Student: A proline at the start of a target helix lies against three rings of our antibody Fv. The target is a phosphoribosylglycinamide synthetase N-terminal domain-containing protein, possibly just one domain.

Target sequence: MAVRILLLGNGGREHALAWKIAKSELLDALYVCPGNGGTAQEPKTVNVDLDPTDFPGLVDFAVKNEITLVVPGPEQPLVDGIETYFRKGGHLLIFRG

Starting Fv: VH: QVQLVQSGAEVKKPGSSVKVSCKASGGTSSINYLSWVRQAPGQGLEWMGWIHTRIDMINYAQKFQGRVIITADESSNTAYMELNSLKSEDTAVYYCAKREYDYDLEGSRMKSRIEEIWGQGTMVTVSS VL: DIVLTQTPLSLPVSLGDQASISCRSSQSDLYEDGGSSLHWYLQKPGQSPKLLIYKTSNRYSGVPDRFSGSGSGTDFTLKISRVEAEDLGVYFCSQRDPDPTVTFGAGTKLELK

A model of the two together, with the target as the first chain:
């Protein structure tokens, strides 16, 4: 039922997404990699200092932290290819915005 | 504590192949995310490729594409690097390196730590 | 592909000196705060490389606080506040390319004068 989300990005548009997501009653946790000061202020939201170019490492994070949904932010460069890594992680979904 | 133990030194002729093994032991010994790096005598480090057994993916450095085969056997916690069509320029120490990530999920921020273990190296000498 | 340029290639020191090593990347880091892919390694004679600093400024476990890393964008620096004999060896910077490759600098040899 509850969702655990990894949002990739550090811009103002990612903060706007985090703000919207944080309102959801279904949200268990929101992680923003790397995030910004605005995202750090949102309920249930934690910024994460992961290397956003290390896609295998992001999959490891997602598995270990029971992420159910990965969201590439609108300002995230390098969106292409990342879906393959998370889909092969077996239980993660990725939405393109 | 995880350790990586590599197979012993090898002497090879040009045109042949070599297969170096890297066995993980201790701790959580799954291969998971492992790279191969080589170092020619007196030279710097050169990344060859990585394997990620959790997502069943392999990537090779462009320079080695077509000559290197990286595999893993999770049942024995052993990774392998095979380099074909050897030349004298392939004389080097070959290292495996395993990377793991830890996270502090209970702090006011999520901090990630990298844990990285290198094998002892395997000298491969290619000479006539 | 990323090119990492280290300077100097050789750094002669006396024990107790401060040392500074530079690494310049041909490609800017995508996320300057918290997401850096720039790492530092030390390789002592006869040993495999060991991770020293990860993500620009984080000391690896067991690394003394006399080591510090800094930088952003394309310019990165490793500093040793007081060199000890066990610090001698070759220092490499390393960076991950978004096309999930790994690049190493050519190395900086820290040696006694």
């Amino acid at each position: 039922m509850a969702v655990r989300i990894l949002l990739l990005g550090n811009g103002g548009r990612e903060h706007a997404l985090a703000w919207k997501i944080a309102k959801s009653e279904l949200l268990d946790a929101l992680y923003v990699c790397p995030g910004n000061g605005g995202t750090a202020q949102e309920p249930k939201t934690v910024n994460v200092d992961l290397d956003p170019t290390d896609f295998p490492g992001l999959v490891d994070f997602a598995v270990k932290n029971e992420i159910t949904l990965v969201v590439p932010g609108p300002e995230q460069p390098l969106v292409d290819g990342i879906e393959t890594y998370f889909r092969k992680g077996g239980h993660l979904l990725i939405f393109r915005g | 504590q995880v350790q990586l133990v590599q197979s012993g030194a090898e002497v090879k002729k040009p045109g042949s192949s070599v297969k170096v093994s890297c066995k993980a032991s201790g701790g959580t010994s799954s291969i998971n995310y492992l790279s191969w790096v080589r170092q020619a005598p007196g030279q710097g480090l050169e990344w060859m490729g990585w394997i990620h057994t959790r997502i069943d993916m392999i990537n090779y450095a462009q320079k080695f594409q077509g000559r290197v085969i990286i595999t893993a056997d999770e049942s024995s916690n052993t990774a392998y690097m095979e380099l074909n069509s050897l030349k004298s320029e392939d004389t080097a120490v070959y290292y495996c390196a395993k990377r793991e990530y830890d996270y502090d999920l209970e702090g006011s921020r999520m901090k990630s730590r990298i844990e990285e273990i290198w094998g002892q190296g395997t000298m491969v000498t290619v000479s006539s | 592909d990323i090119v990492l340029t280290q300077t100097p290639l050789s750094l002669p020191v006396s024990l107790g000196d401060q040392a500074s090593i530079s690494c310049r990347s041909s490609q800017s880091d995508l996320y300057e705060d918290g997401g850096s892919s720039l790492h530092w390694y030390l390789q002592k004679p006869g040993q495999s490389p060991k991770l020293l600093i990860y993500k620009t400024s984080n000391r690896y476990s067991g690394v003394p606080d006399r080591f510090s890393g800094s930088g952003s964008g394309t310019d990165f620096t490793l500093k040793i506040s007081r060199v000890e004999a066990e610090d001698l060896g070759v220092y490499f910077c390393s960076q991950r390319d978004p096309d999930p490759t790994v690049t190493f600098g050519a190395g900086t040899k820290l040696e006694l004068k």

Tutor: That is Pro56, near the acidic loop from Asp49 to Asp54. Numbering is sequential along each chain; binder residues are marked heavy or light, and all others are the target's. Every structure and binding effect here is computed, not measured.

Student: In choosing what to keep, should I expect heavy R54H/R109P with light S37D to bind worse than the start? Heavy Arg54 contacts Val63, heavy Arg109 grazes Val46 and Asn47, and light Ser37 grazes Asp51 and Thr53.

Tutor: Yes, it is predicted to be worse, with no reliable pose. Proline may distort heavy CDR3, or aspartate may repel the acidic loop.

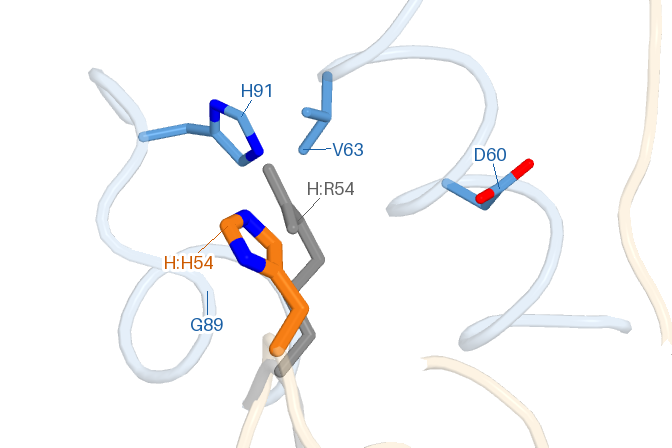
Heavy R54H near Asp60 and Val63, with old side chains gray, new ones orange and target residues blue. Each close-up shows one of several predicted models, with close polar atoms joined by dashes; some don't hold up in repeat predictions, and the text doesn't count them.

Student: Assess whether heavy H52F/I55M/Y103K damages binding. Heavy His52 hydrogen-bonds to Pro56's backbone, heavy Ile55 contacts Val59, Tyr85, Lys88 and Gly89, and heavy Tyr103 lies against Leu50, Phe61 and Lys64.

Tutor: It does; predicted binding suffers greatly, and no trustworthy pose emerges. Lysine plausibly suits that largely nonpolar patch poorly, especially beside Lys64.

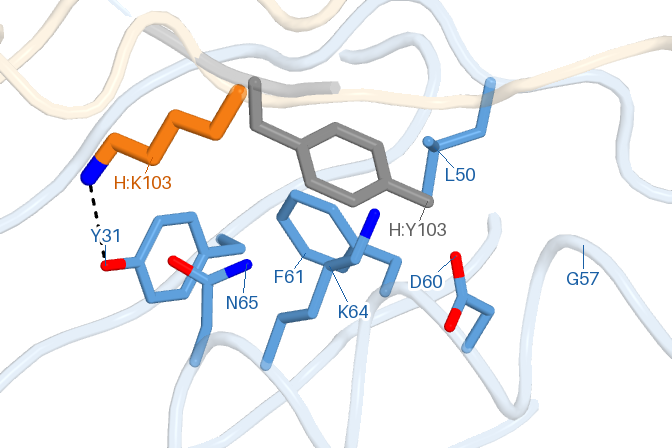
Heavy Y103K near Leu50, Phe61 and Lys64.

Student: Good or bad for binding: heavy I55F with light P100Q? Heavy Ile55 rests against Val59 and Tyr85, and light Pro100 just brushes Tyr85.

Tutor: Good, by prediction, so this becomes the baseline. Heavy Phe55 keeps Val59, Lys88 and Gly89 but loses Tyr85. Light Gln100 contacts the target's Phe55 and hydrogen-bonds to its backbone and Thr53's. Proline cannot donate such bonds, which may explain the gain, though neither replacement is isolated.

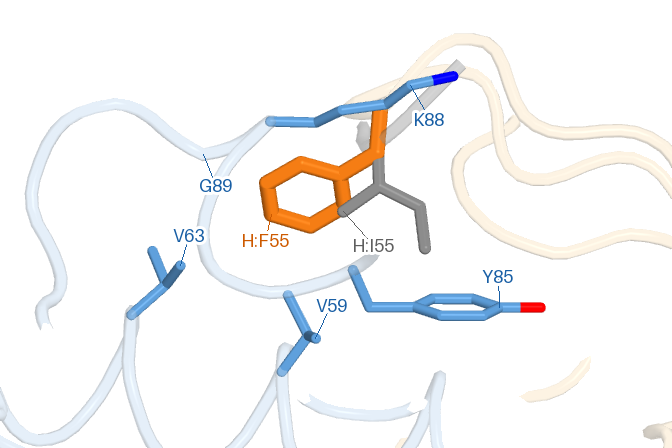
Heavy I55F near Val59, Tyr85 and Lys88.

Student: Does heavy S112A with light S36N/R96K weaken binding? Heavy Ser112 hydrogen-bonds to Asp49, light Ser36 grazes Asp51, and light Arg96 forms a salt bridge with Asp54.

Tutor: Yes, in the model it does. Heavy Ala112 trades those hydrogen bonds for contact with Leu50, light Asn36 meets Asp51 and Pro52, and light Lys96 keeps the bridge. Heavy Arg99 and Tyr101 lose contacts with Asp54, but no single cause stands out.

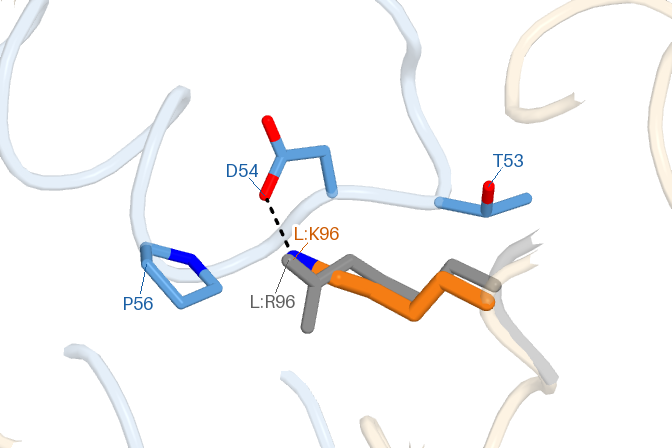
Light R96K beside Thr53, Asp54 and Pro56.

Student: Should heavy S108K/S112R bind worse than the baseline? Heavy Ser108 skims Val46 and Asn47, while heavy Ser112 holds Asp49.

Tutor: No, the prediction is about the same, so the baseline stays. Heavy Lys108 hydrogen-bonds to the backbones of Glu42, Thr45 and Asn47, and heavy Arg112 pairs with Asp54. Losing the Asp49 bonds and some neighbouring packing may offset this.

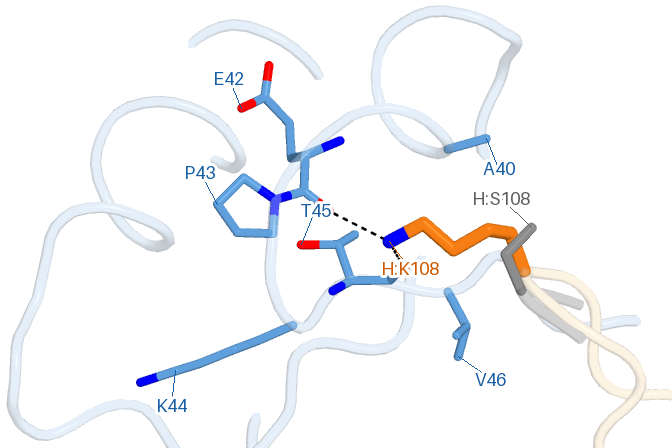
Heavy S108K near Ala40, Glu42 and Thr45.

Student: Assess whether heavy Y33S/Y103A/L105I harms binding. Heavy Tyr33 covers Pro56, heavy Tyr103 spans Leu50, Phe61 and Lys64, and heavy Leu105 touches Val46.

Tutor: It does; modelled binding suffers and the pose moves. Heavy Ser33 only grazes Asp60, heavy Ala103 keeps just Phe61, and heavy Ile105 has no lasting contact. Removing two rings probably leaves too much nonpolar surface uncovered.

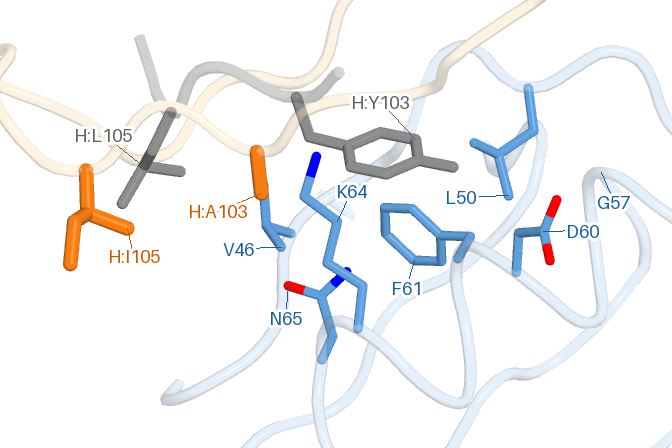
Heavy Y103A/L105I near Val46, Leu50 and Phe61.

Student: Good or bad: heavy Y103F/M110I with light D33Y? Heavy Tyr103 also hydrogen-bonds to Asp60 and Phe61's backbone, heavy Met110 contacts Tyr31, Val48 and Phe61, and light Asp33 hydrogen-bonds to Asn10.

Tutor: Good, the model says, and all three enter the baseline. Heavy Phe103 keeps the packing, so the hydroxyl seems dispensable. Heavy Ile110 adds Val46 and retains backbone bonds to Asn47 and Asp49. Light Tyr33 lies against Pro34 and Leu50 through Pro52, hydrogen-bonding to Asp49. Broader packing and less negative charge could both help.

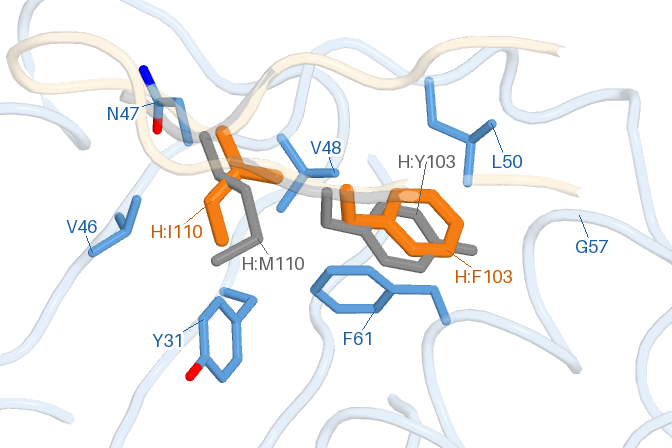
Heavy Y103F/M110I near the target's Tyr31, Val48 and Phe61.

Student: Does heavy H52N/K111P with light S37D weaken binding? Heavy His52 touches Pro56 and hydrogen-bonds to Asp60, heavy Lys111 pairs with Asp49, and light Ser37's backbone bonds to Asp51.

Tutor: Yes, greatly, by prediction, leaving no dependable pose. Proline removes a positive charge and may disrupt the neighbouring backbone pairing, while aspartate again approaches the acidic loop. The blame cannot be divided.

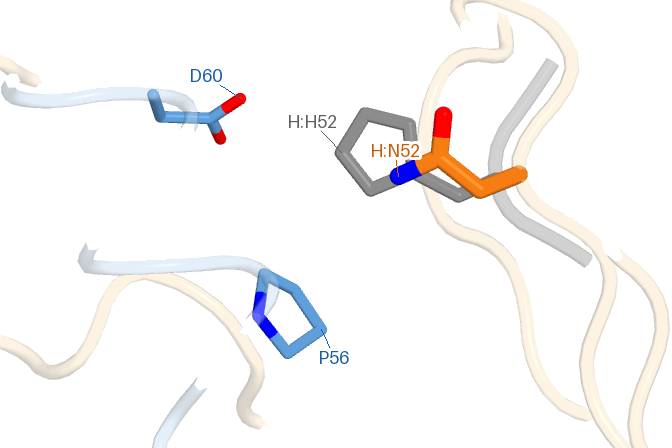
Heavy H52N near Pro56 and Asp60, with the variant laid onto the earlier pose.

Student: Should heavy S112A with light N58D bind worse? Heavy Ser112 touches Leu50 and bonds to Asp49's backbone; light Asn58 has no regular partner.

Tutor: No, it is expected to match the baseline, which stays. Heavy Ala112 keeps Leu50 and bonds to Asp49 through its backbone, suggesting the hydroxyl is optional here. Light Asp58 comes near Asp49 at no evident net cost.

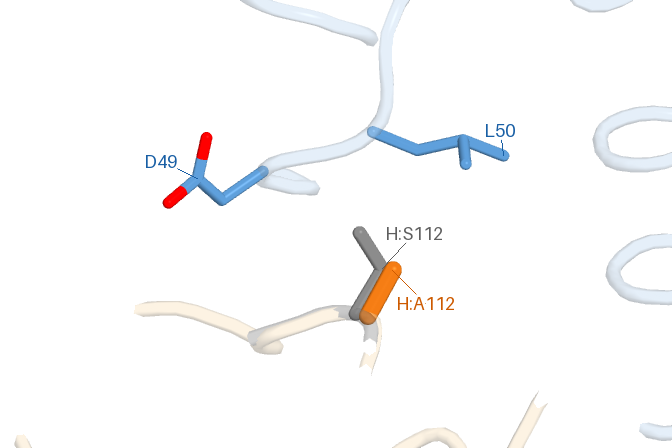
Heavy S112A beside Asp49 and Leu50.

Student: Assess whether heavy Y33V/F55L/L105I hurts binding. Heavy Tyr33 covers Pro56, heavy Phe55 contacts Val59, Val63, Lys88 and Gly89, and heavy Leu105 grazes Val46.

Tutor: It does; computed binding declines. Heavy Val33 still reaches Pro56, heavy Leu55 keeps Val59 and Lys88, and heavy Ile105 loses touch. Both variants removing heavy Tyr33 fare worse, hinting that its ring matters, but both also carry L105I.

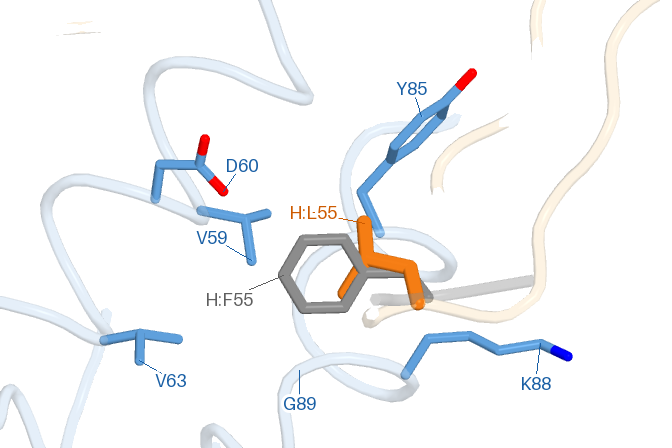
Heavy F55L near Val59, Val63 and Lys88.

Student: Good or bad: heavy Y101R/F103V/R109S? Heavy Tyr101 hydrogen-bonds to Asp54 and lies along Pro56, Gly57 and Asp60. Heavy Phe103 spans Leu50 to Lys64, and heavy Arg109 touches Asn47.

Tutor: Bad, as modelled, with a shifted pose. Heavy Arg101 moves to Asp49 and Leu50, heavy Val103 touches only Tyr31 and Phe61, and heavy Ser109 disengages. Heavy Ile110 also loses Val48 and its bond to Asn47. The two rings probably help seat the loop.

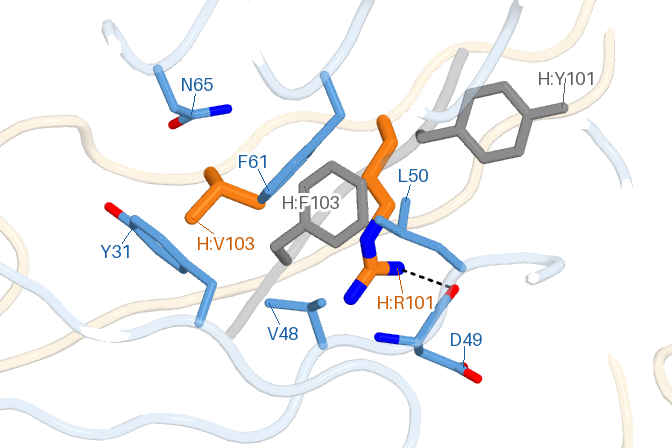
Heavy Y101R/F103V near Asp49, Leu50 and Phe61, with the old binder laid onto the new pose.

Student: Does heavy I110A/S112G with light R96K weaken binding? Heavy Ile110 contacts Tyr31, Val46, Val48 and Phe61, heavy Ser112 meets Asp49 and Leu50, and light Arg96 pairs with Asp54.

Tutor: Yes, predicted binding drops and the pose changes. Light Lys96 keeps its bridge, but heavy Ala110 and Gly112 merely brush the target, without the hydrogen bonds to Asn47 and Asp49. Losing isoleucine's hydrophobic bulk is the likeliest cause.

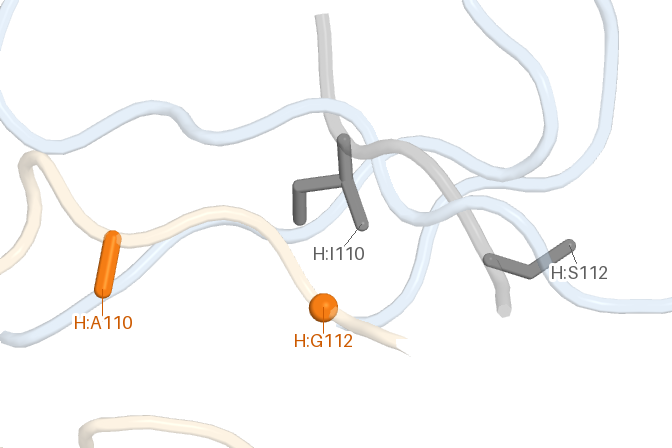
Heavy I110A/S112G, with the old binder laid onto the new pose and no target residue close enough to draw.

Student: Should heavy K111R with light Y33K/S36A bind worse? Heavy Lys111 pairs with Asp49, light Tyr33 lies along Leu50 to Pro52, and light Ser36 grazes Asp51.

Tutor: No, it is predicted to be about level, and the baseline stays. Heavy Arg111 preserves the bridge and light Ala36 still grazes Asp51. Light Lys33 makes no stable contact, so the tyrosine's packing appears inessential.

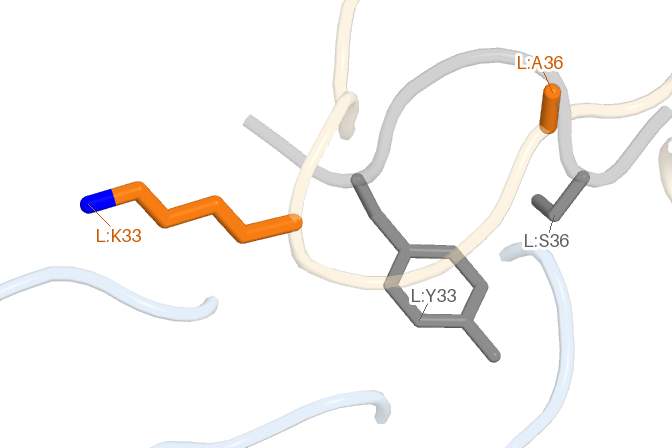
Light Y33K/S36A, with the old binder laid onto the new pose and no target residue close enough to draw.

Student: Assess whether light Y31L/Y33I/R96N damages binding. Light Tyr31 touches Thr53 and Gln76, light Tyr33 lines the acidic loop, and light Arg96 pairs with Asp54.

Tutor: It does; modelled binding suffers severely and the binder shifts. Light Leu31 and Asn96 lose contact, light Ile33 keeps only Pro52, and heavy Trp50 and Met57 leave Tyr85. Losing the positive charge facing Asp54 is a plausible contributor.

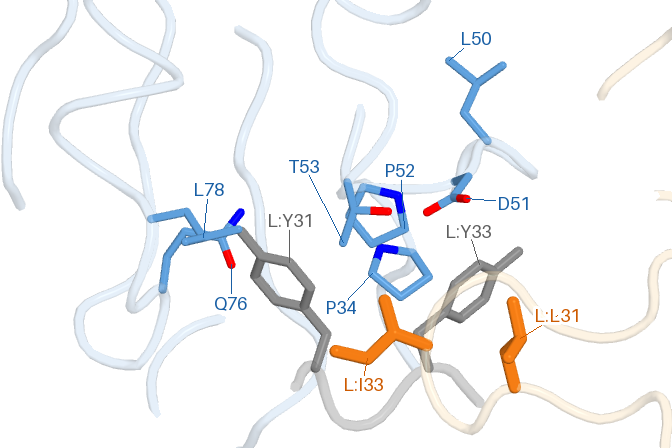
Light Y31L/Y33I near Pro52, Thr53 and Gln76.

Student: Good or bad: heavy H52L with light R96K? Heavy His52 touches Pro56 and bonds to Asp60, while light Arg96 pairs with Asp54.

Tutor: Neither, by prediction, so the baseline stands. Heavy Leu52 keeps Pro56 without the hydrogen bond, and light Lys96 keeps the bridge. Either positive side chain seems to serve.

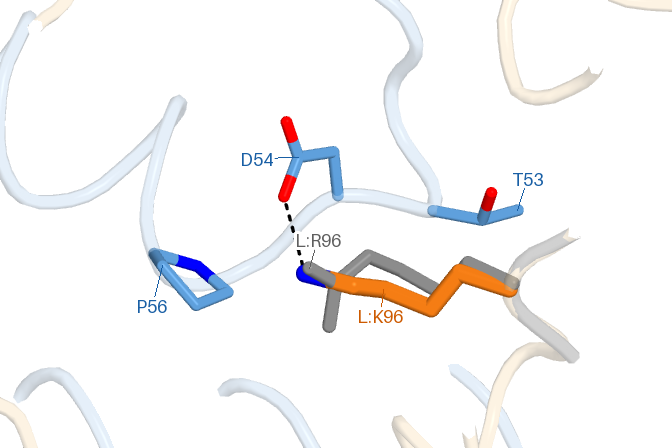
Light R96K near Asp54 and Pro56.

Student: Does heavy H52L/F55V/R109I weaken binding? Heavy His52 meets Pro56 and Asp60, heavy Phe55 reaches from Val59 to Gly89, and heavy Arg109 touches Asn47.

Tutor: No, it is predicted to strengthen it, giving a new baseline. Heavy Leu52 contacts Pro56, Val59 and Tyr85, heavy Val55 keeps only Val59, and heavy Ile109 adds Asp49. Valine may leave room for leucine, and isoleucine's branching may favor an extended backbone, but these effects are not separated.

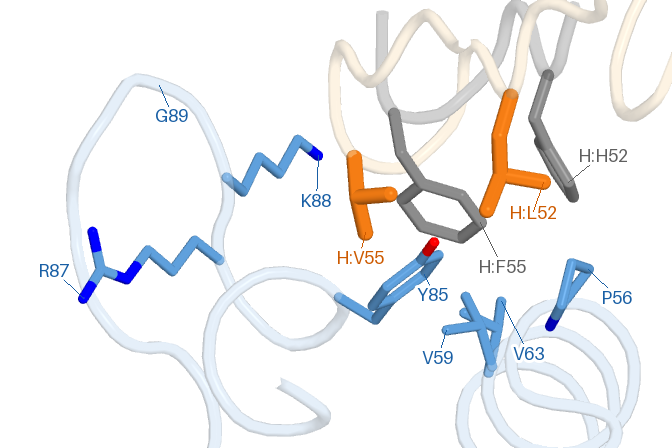
Heavy H52L/F55V near Pro56, Val59 and Tyr85.

Student: Should heavy S112G with light Y31R bind worse? Heavy Ser112 bonds to Asp49's backbone and touches Leu50; light Tyr31 rests on Thr53.

Tutor: No, computed binding is about the same, so neither is kept. Heavy Gly112 retains the backbone bond but loses Leu50. Light Arg31 keeps Thr53, adds Gln76 and pairs with Asp80, perhaps only compensating for lost packing.

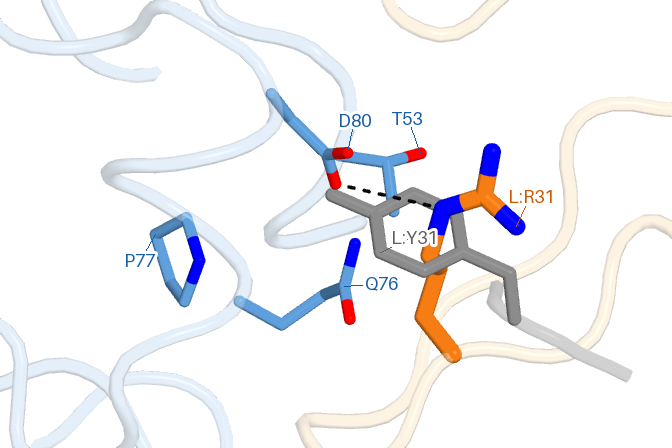
Light Y31R near Thr53, Gln76 and Asp80.

Student: Which design comes out best overall?

Tutor: The one carrying heavy H52L/I55V/Y103F/R109I/M110I and light D33Y/P100Q. It is predicted to bind far better than the start, with a confidently modelled interface.

Its sequence: VH: QVQLVQSGAEVKKPGSSVKVSCKASGGTSSINYLSWVRQAPGQGLEWMGWILTRVDMINYAQKFQGRVIITADESSNTAYMELNSLKSEDTAVYYCAKREYDFDLEGSIIKSRIEEIWGQGTMVTVSS VL: DIVLTQTPLSLPVSLGDQASISCRSSQSDLYEYGGSSLHWYLQKPGQSPKLLIYKTSNRYSGVPDRFSGSGSGTDFTLKISRVEAEDLGVYFCSQRDPDQTVTFGAGTKLELK

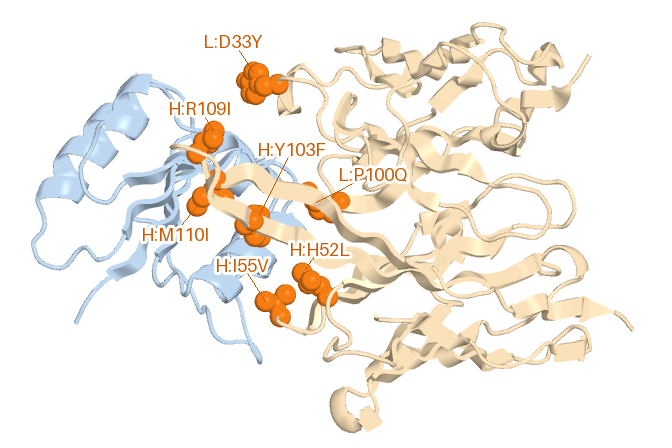
The whole final complex, target pale blue and binder pale orange, with changed side chains as orange spheres.

Student: What does this target want from a binder?

Tutor: The predictions favor a heavy CDR3 that pairs its backbone with Asn47 and Asp49, with a bulky hydrophobic residue at heavy 110 against Tyr31, Val48 and Phe61. They favor rings at heavy 101 and 103 along the helix, and nonpolar cover for Pro56, Val59 and Tyr85 from heavy Tyr33, Trp50, Leu52 and Val55. The acidic loop suits lysine or arginine at heavy 111 and light 96, plus a hydrogen-bond donor at light 100. Heavy 112 is often forgiving.

They disfavor shrinking heavy 33 or 110, removing the CDR3 rings, proline at heavy 109 or 111, aspartate at light 37, and losing the charge at light 96. Each warning rests on combined replacements, so individual blame remains an inference.